# Tuning a helical minibinder against a Hyphomicrobiales protein

The target is a polyhydroxyalkanoic acid system family protein from Hyphomicrobiales, or possibly one domain of it. Its site is a largely hydrophobic surface formed by strands, helices and adjoining loops.

Target sequence: MAQPIVVTVSHSLGAAEAQRRIARGLEKGKTELSAVFSAFEADWKANHADLRLVALHQQVTAGLDVFDDVVRVEVSLPWYLSALQDKIAGVLKRQSEKALQIGQG

Starting binder, 66 residues in three helices: MSEEKRERAVAVSILVFLLLMIRRLLTGSGSVGEVLEEVEKLAKEYEKMSMEEVLEAALKEVEKNL

Computed backbone of the complex, before any changes:
Amino acid sequence: MAQPIVVTVSHSLGAAEAQRRIARGLEKGKTELSAVFSAFEADWKANHADLRLVALHQQVTAGLDVFDDVVRVEVSLPWYLSALQDKIAGVLKRQSEKALQIGQG
Amino acid sequence: MSEEKRERAVAVSILVFLLLMIRRLLTGSGSVGEVLEEVEKLAKEYEKMSMEEVLEAALKEVEKNL
């Protein structure tokens, strides 16, 4: 059972501003990096985007979910990295749990 | 053999690029082109590494920027 890599990125922008920045940046990246990426696609549905990036015949897909205080990124890895997927997911999961410990100070 | 290493390095580089790009867009620091330049340098190093070394290096780079 393949497990995606889940990364959370904390912010204090509010969902609307965070989504606006991400959407603008993805559109700019699509135009500026078209010589490098053979695919640079973002499909938005409300606060969720499906991303597909392809360079040198390698594809990475991801899902973004934009919330008021965090952006959750779920990344799908190529099959040949799946054997290490638990290690990667474990490391990133521990980092996201530390980020959610907001009252530590 | 070398093709497998290259494929692995490219895939991890795209992963690193995606995560760094999201962070940079949220913080308003830098541009997507600058992120790509940084990742292209990393990709050359990743081509020389074992799979375990590449994944550790990529995770460290992501942790550094998150």

All structures and binding changes here are computed, and none has been checked by experiment. Mutations are always in the binder, and each mutant is compared with the template, the best design so far.

## 1. What does Glu7Ala do?

Glu7, in helix 1, rests against target Gln58 and makes a backbone hydrogen bond to Tyr80. Predicted affinity rises sharply, and the mutant becomes the template. Alanine only grazes those residues, but binder Leu15 and Leu18 now reach target Ile5 and Leu53, suggesting that the helix settles better.

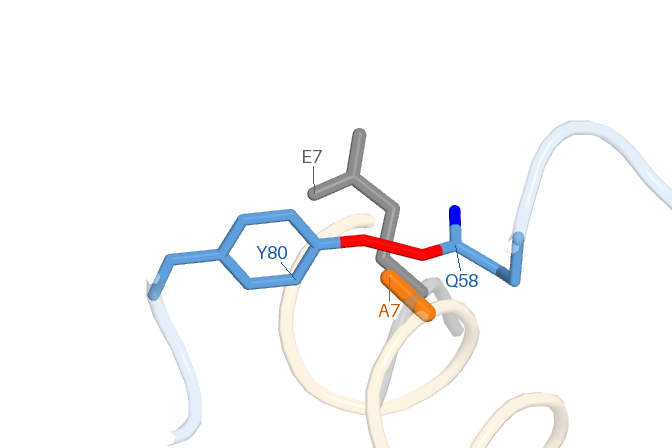
Glu7Ala beside target Gln58 and Tyr80, with the old side chain gray, the new one orange and the target blue. Only one of the repeated predictions is pictured each time, with dashes for its possible hydrogen bonds; the text goes by what most predictions agree on, which may be fewer bonds.

## 2. How does Val62Phe fare?

Val62, in helix 3, touches target Leu92. The result is a large predicted loss. Phenylalanine leaves Leu92 and merely brushes Gln95, so the ring may not fit where valine sits.

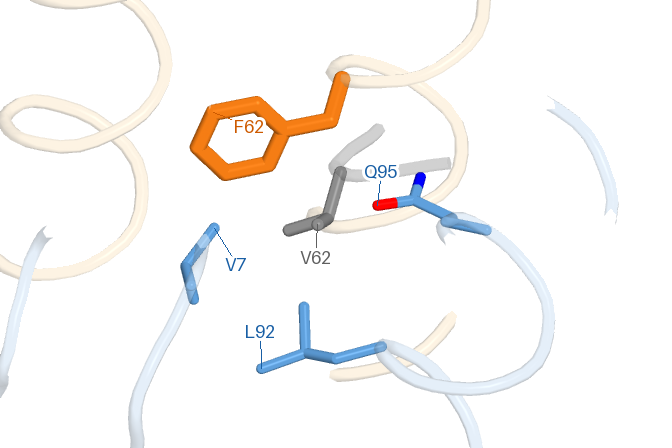
Val62Phe with target Val7, Leu92 and Gln95.

## 3. What about Phe17Tyr and Leu55Asp?

Phe17 meets target Leu33, Phe37, Phe40 and Leu53, while Leu55 meets Leu84, Lys87 and Ile88. Predicted binding is reduced. Tyrosine loses Leu33, and aspartate keeps only Leu84. Both bring polar groups to oily surfaces, and either could be responsible.

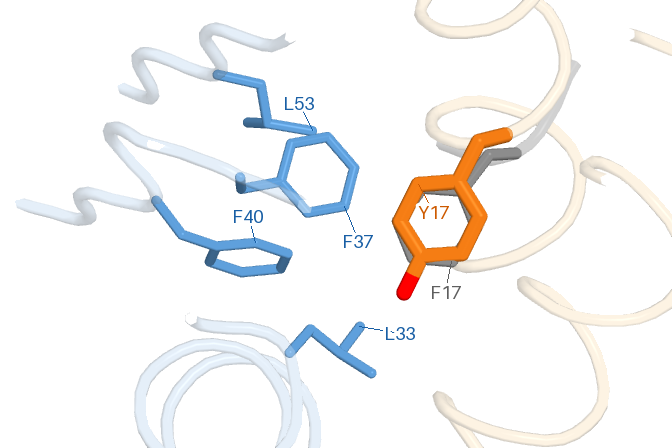
Phe17Tyr with target Leu33, Phe37, Phe40 and Leu53.

## 4. What follows from Met21Ala and Leu26Phe?

Met21 touches target Leu26 and Phe40. Binder Leu26 nestles among target Val9, His11, Leu13, Ala18, Ile22 and Val71, its backbone hydrogen bonding to Arg21. Predicted affinity falls steeply, and the binder cannot be placed reliably. Alanine may leave a gap, or phenylalanine may crowd the pocket.

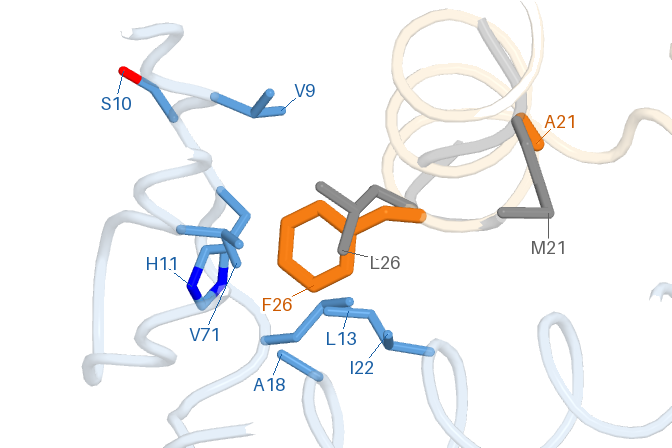
Leu26Phe and Met21Ala with target residues including Val9, His11, Ile22 and Val71.

## 5. How do Val12Tyr, Ile22Met, Val32Tyr and Leu59Asp combine?

On the target, Val12 grazes Leu84, Ile22 touches Leu64 and Val73, Val32 touches Leu33, and Leu59 meets Ile88, Val91 and Leu92. This is expected to be a much weaker binder, with an uncertain position. Burying aspartate's charge is one plausible cost, and the added bulk is another.

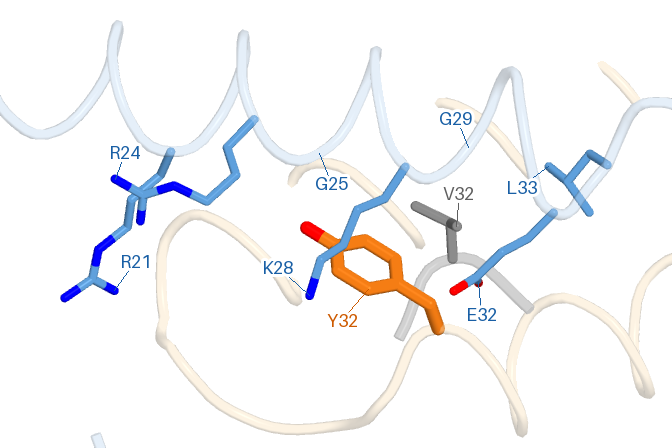
Val32Tyr with target residues including Gly25, Gly29 and Leu33.

## 6. What happens with Glu52Pro and Leu55Val?

Glu52 forms a salt bridge with target Lys87, and Leu55 lies against Leu84, Lys87 and Ile88. The pair is computed to be strongly unfavorable. The salt bridge disappears, and valine loses Lys87. Proline and valine are both poorer helix formers, so helix 3 may also suffer.

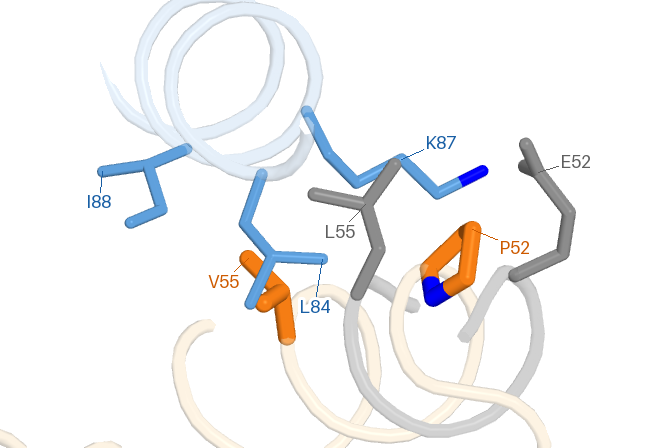
Leu55Val and Glu52Pro with target Leu84, Lys87 and Ile88.

## 7. Where do Ile14Met, Leu18Gln, Leu19Arg and Glu63Lys lead?

On the target, Ile14 meets Phe37, Leu53, Ala55, Gln58 and Val60, Leu18 touches Leu53, Leu19 touches Val7 and Val73, and Glu63 hydrogen bonds to Gln95. Predicted binding is greatly reduced, and no dependable arrangement emerges. Glutamine and arginine probably suit the hydrophobic strands poorly, though no single mutation can be blamed.

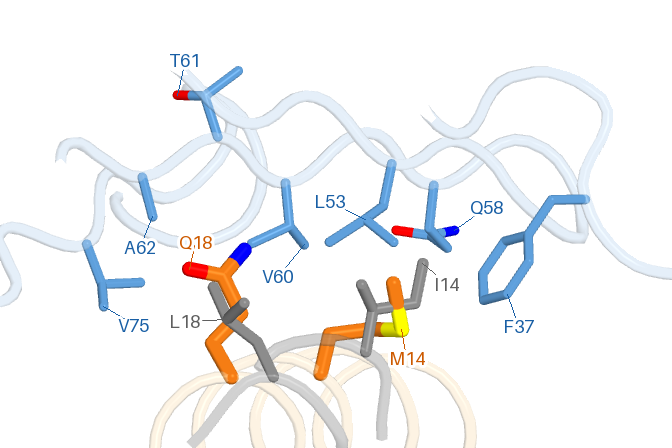
Ile14Met and Leu18Gln with target residues including Phe37, Leu53 and Val60.

## 8. What does Met21Phe change?

Met21 lies against target Leu26 and Phe40. Predicted affinity drops markedly. The ring keeps both and adds Gly25, but binder Ile22 loses target Leu64 and Val73. A rigid side chain may lever the helix away from the strands.

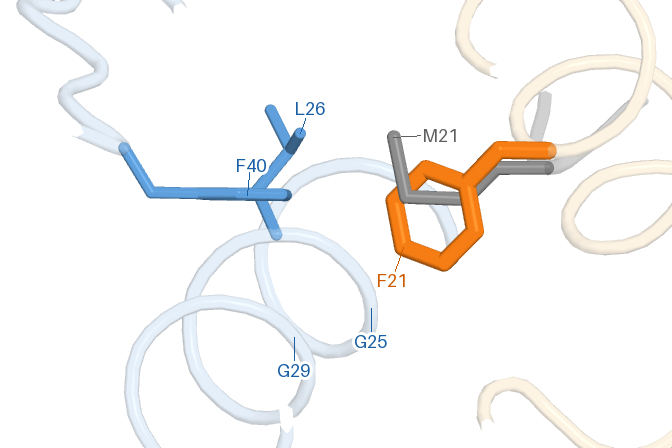
Met21Phe with target Gly25, Leu26, Gly29 and Phe40.

## 9. How about Leu19Val and Gly33Arg?

Leu19 touches target Val7 and Val73, while Gly33, in helix 2, skims Leu33. The pair gives a predicted gain and is carried forward. Valine keeps only Val7, arginine settles against Leu33, and binder Leu18 reaches target Leu51. Arginine's long stem and better helix propensity could help, but the effects cannot be separated.

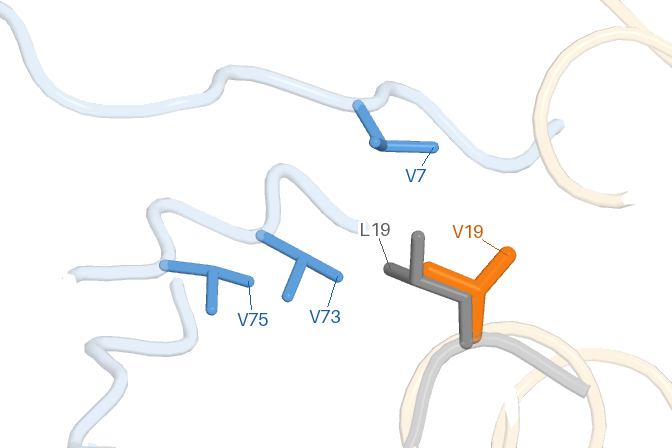
Leu19Val with target Val7, Val73 and Val75.

## 10. What comes of Ala7Arg, Leu25Ile, Thr27Ser and Arg33Gly?

On the target, Ala7 now touches Gln58, Leu25 touches Gly25, Thr27 grazes Arg21, and Arg33 rests on Leu33. Predicted affinity falls. Arg7 and Ser27 keep similar contacts and Ile25 adds target Arg21 and Ile22, but Gly33 hardly reaches Leu33. This fits a role for Arg33 without isolating it.

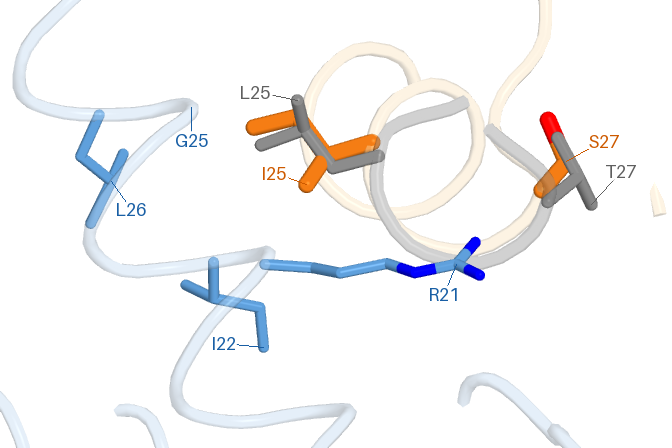
Leu25Ile and Thr27Ser with target Arg21, Ile22, Gly25 and Leu26.

## 11. What is the effect of Met1Ser?

Met1, at the binder's tip, has no lasting contact with the target. Predicted binding is improved, making this the template. Serine has no lasting contact either, so the interface offers no explanation.

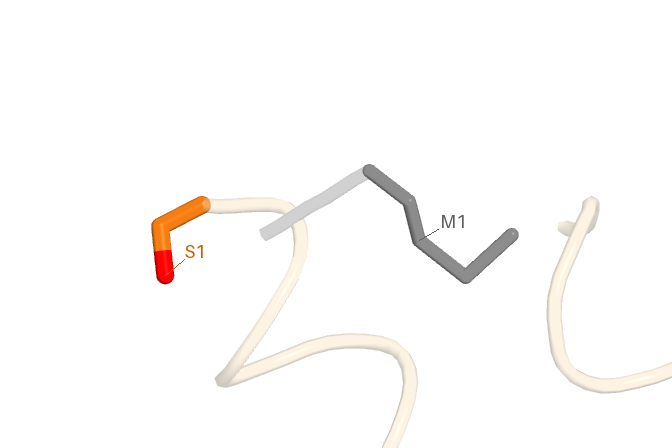
Met1Ser, with the old binder overlaid on the new pose and no target residue near enough to draw.

## 12. How do Val10Phe, Ile14Phe, Leu36Val and Leu59Phe fare?

On the target, Val10 meets Ala55, Leu56 and Gln58, and Ile14 meets Phe37, Leu53 and Val60. Leu36 covers Leu33, Val36 and Phe37, while Leu59 covers Ile88, Val91 and Leu92. A large predicted loss follows. Binder positions 14, 17 and 18 lose target Phe37 or Leu53, position 36 keeps only Val36, and position 59 loses Ile88. The rings may prop the surfaces apart.

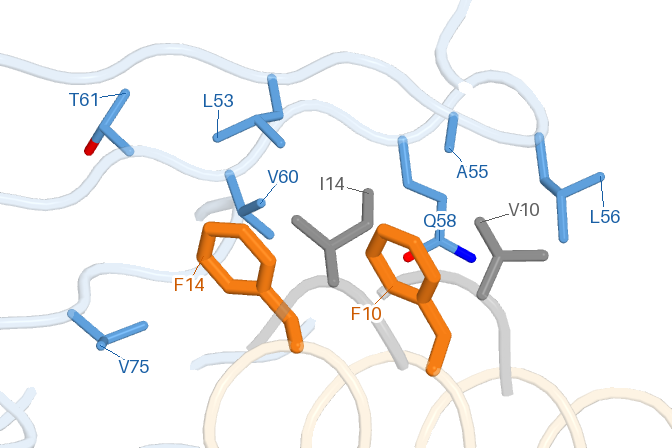
Ile14Phe and Val10Phe with target residues including Leu53, Gln58 and Val60.

## 13. What does Met21Gln do?

In this template, Met21 touches target Leu26. The mutation is computed to be unfavorable. Glutamine is similar in length but holds no stable contact. Together with the alanine and phenylalanine mutants, this suggests a need for a flexible, nonpolar chain.

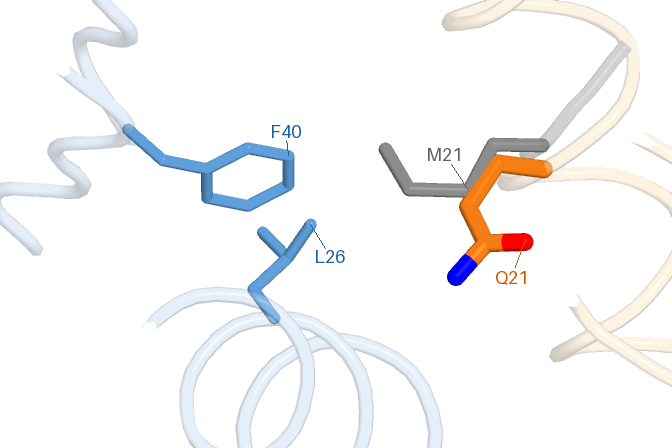
Met21Gln with target Leu26 and Phe40.

## 14. What about Arg8Thr and Leu26Ile?

Arg8 lies along target Leu81 and Leu84, and binder Leu26 fills the pocket around target His11, Leu13, Ala18, Ile22 and Val71. The mutant is expected to be a weaker binder. Threonine only brushes Leu81, while isoleucine keeps the Arg21 hydrogen bond but loses Leu13 and Ala18. Both probably lack the reach of the originals.

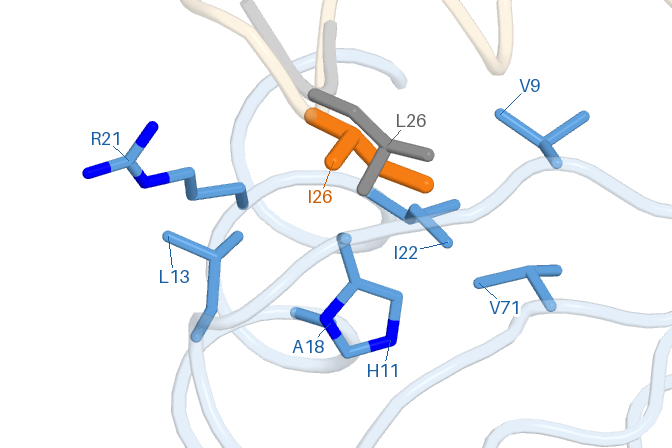
Leu26Ile with target residues including His11, Leu13, Ala18 and Arg21.

## 15. What happens with Leu25Ala, Val54Leu, Leu55Ala and Leu59Ala?

Leu25 touches target Ile22 and Gly25, and Val54 has no regular partner. Leu55 and Leu59 line the target helix from Leu84 to Leu92. Predicted affinity rises, and all four mutations join the template. Ala25 makes only glancing contact, but Leu54 takes over target Leu84, Ala55 keeps Lys87 and Ile88, and Ala59 keeps Val91 and Leu92. Small, helix-friendly residues may let helix 3 sit closer, though credit belongs to the set.

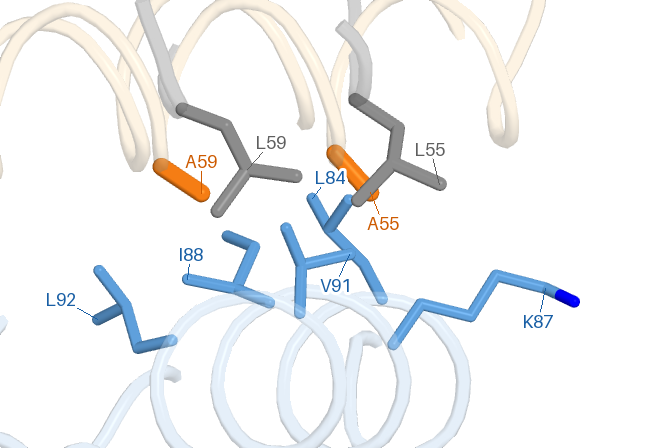
Leu55Ala and Leu59Ala with target Leu84, Lys87, Ile88, Val91 and Leu92.

## 16. How do Arg6Val, Ala11Arg, Gly28Met and Glu63Pro combine?

On the target, Arg6 skims Leu56, Ala11 sits lightly near Gln58, Val60 and Pro78, Gly28 grazes Arg21, and Glu63 touches Gln95. Predicted binding is sharply reduced. Arg11 hydrogen bonds to Gln58 and Met28 meets Arg21, but Val6 and Pro63 lose touch and the binder shifts. Crowding at position 11 or proline in helix 3 could be responsible.

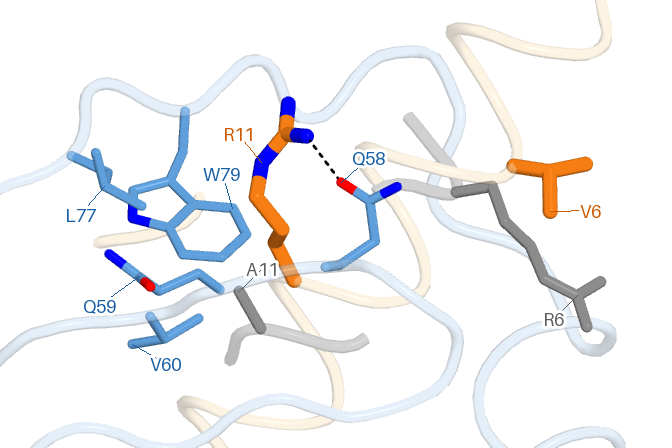
Ala11Arg and Arg6Val near target Gln58, Val60 and Trp79, with the old binder overlaid on the new pose.

## 17. What does Leu66Gln change?

Leu66, the binder's last residue, touches target Val7. Predicted binding is essentially unchanged, and the template stays. Glutamine gives up the contact, which suggests that it contributes little.

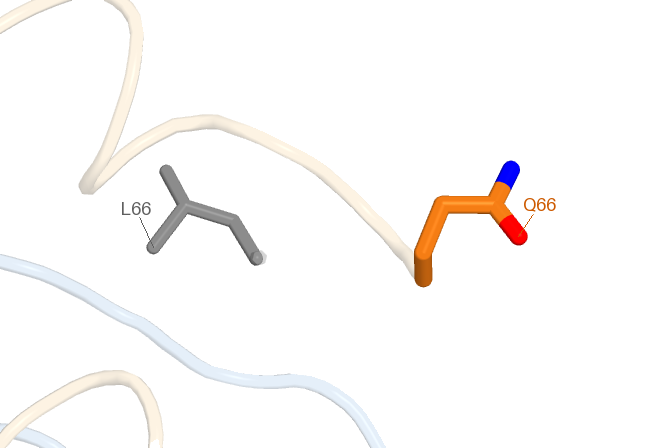
Leu66Gln, with the old binder overlaid on the new pose and no target residue near enough to draw.

## 18. What follows from Ala11Gln and Ile14Val?

Ala11 lightly touches target Gln58 and its surroundings, while Ile14 meets Phe37, Leu53, Ala55, Gln58 and Val60. The outcome is a predicted loss. Glutamine hydrogen bonds to Gln58 and the backbone of Gln59, but valine loses Ala55 and Gln58, and binder Leu18 loses target Leu53. The new bonds apparently cannot repay the lost packing.

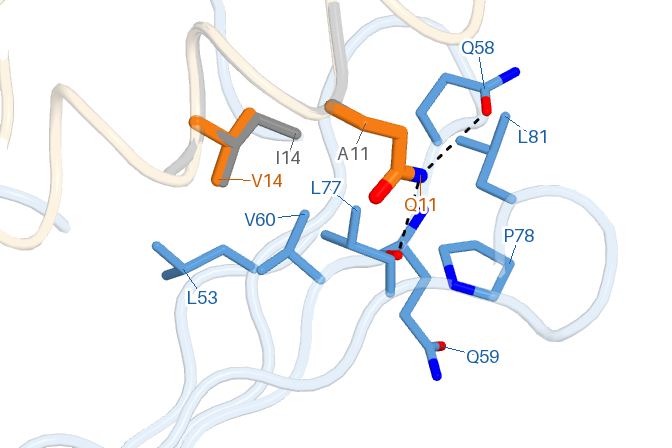
Ala11Gln and Ile14Val with target residues including Leu53, Gln58, Gln59 and Val60.

## What does this target want?

The best design is mutant 15, carrying Met1Ser, Glu7Ala, Leu19Val, Leu25Ala, Gly33Arg, Val54Leu, Leu55Ala and Leu59Ala. Its predicted affinity is far above that of the starting binder, and its modelled interface is confident.

Final sequence: SSEEKRARAVAVSILVFLVLMIRRALTGSGSVREVLEEVEKLAKEYEKMSMEELAEAAAKEVEKNL

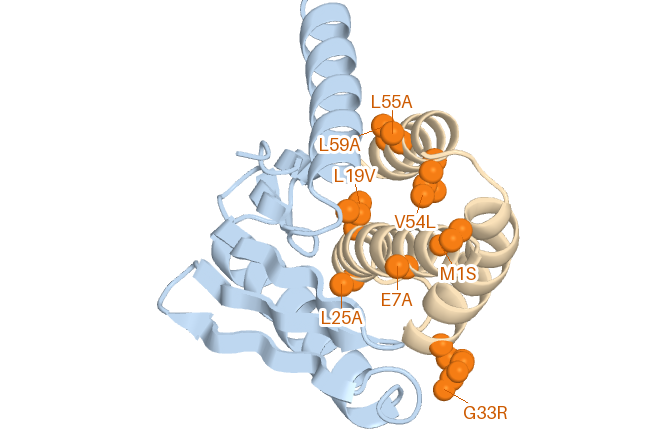
The final complex, with the target pale blue, the binder pale orange and side chains that differ from the start as orange spheres.

The predictions favor a close-fitting hydrophobic face on helix 1. Binder Ile14, Phe17 and Leu18 cover the patch around target Phe37 and Leu53, while Leu15, Val19 and Ile22 lie along the strands. Flexible Met21 meets target Leu26, and binder Leu26 fills the pocket by target His11 and Ala18. Alanine suits position 7 and probably position 11.

On helix 2, binder Val32 and Leu36 cover target Leu33. On helix 3, the predictions favor Leu54 combined with alanines at 55 and 59, a compact Val62, and a Glu52 salt bridge to target Lys87.

They disfavor aromatic rings at 21 and 62 and glutamine at 21. Less certainly, since these mutations come in groups, they argue against other added rings, polar groups on the hydrophobic face, prolines in helix 3, and hydrogen bonds gained at the expense of packing.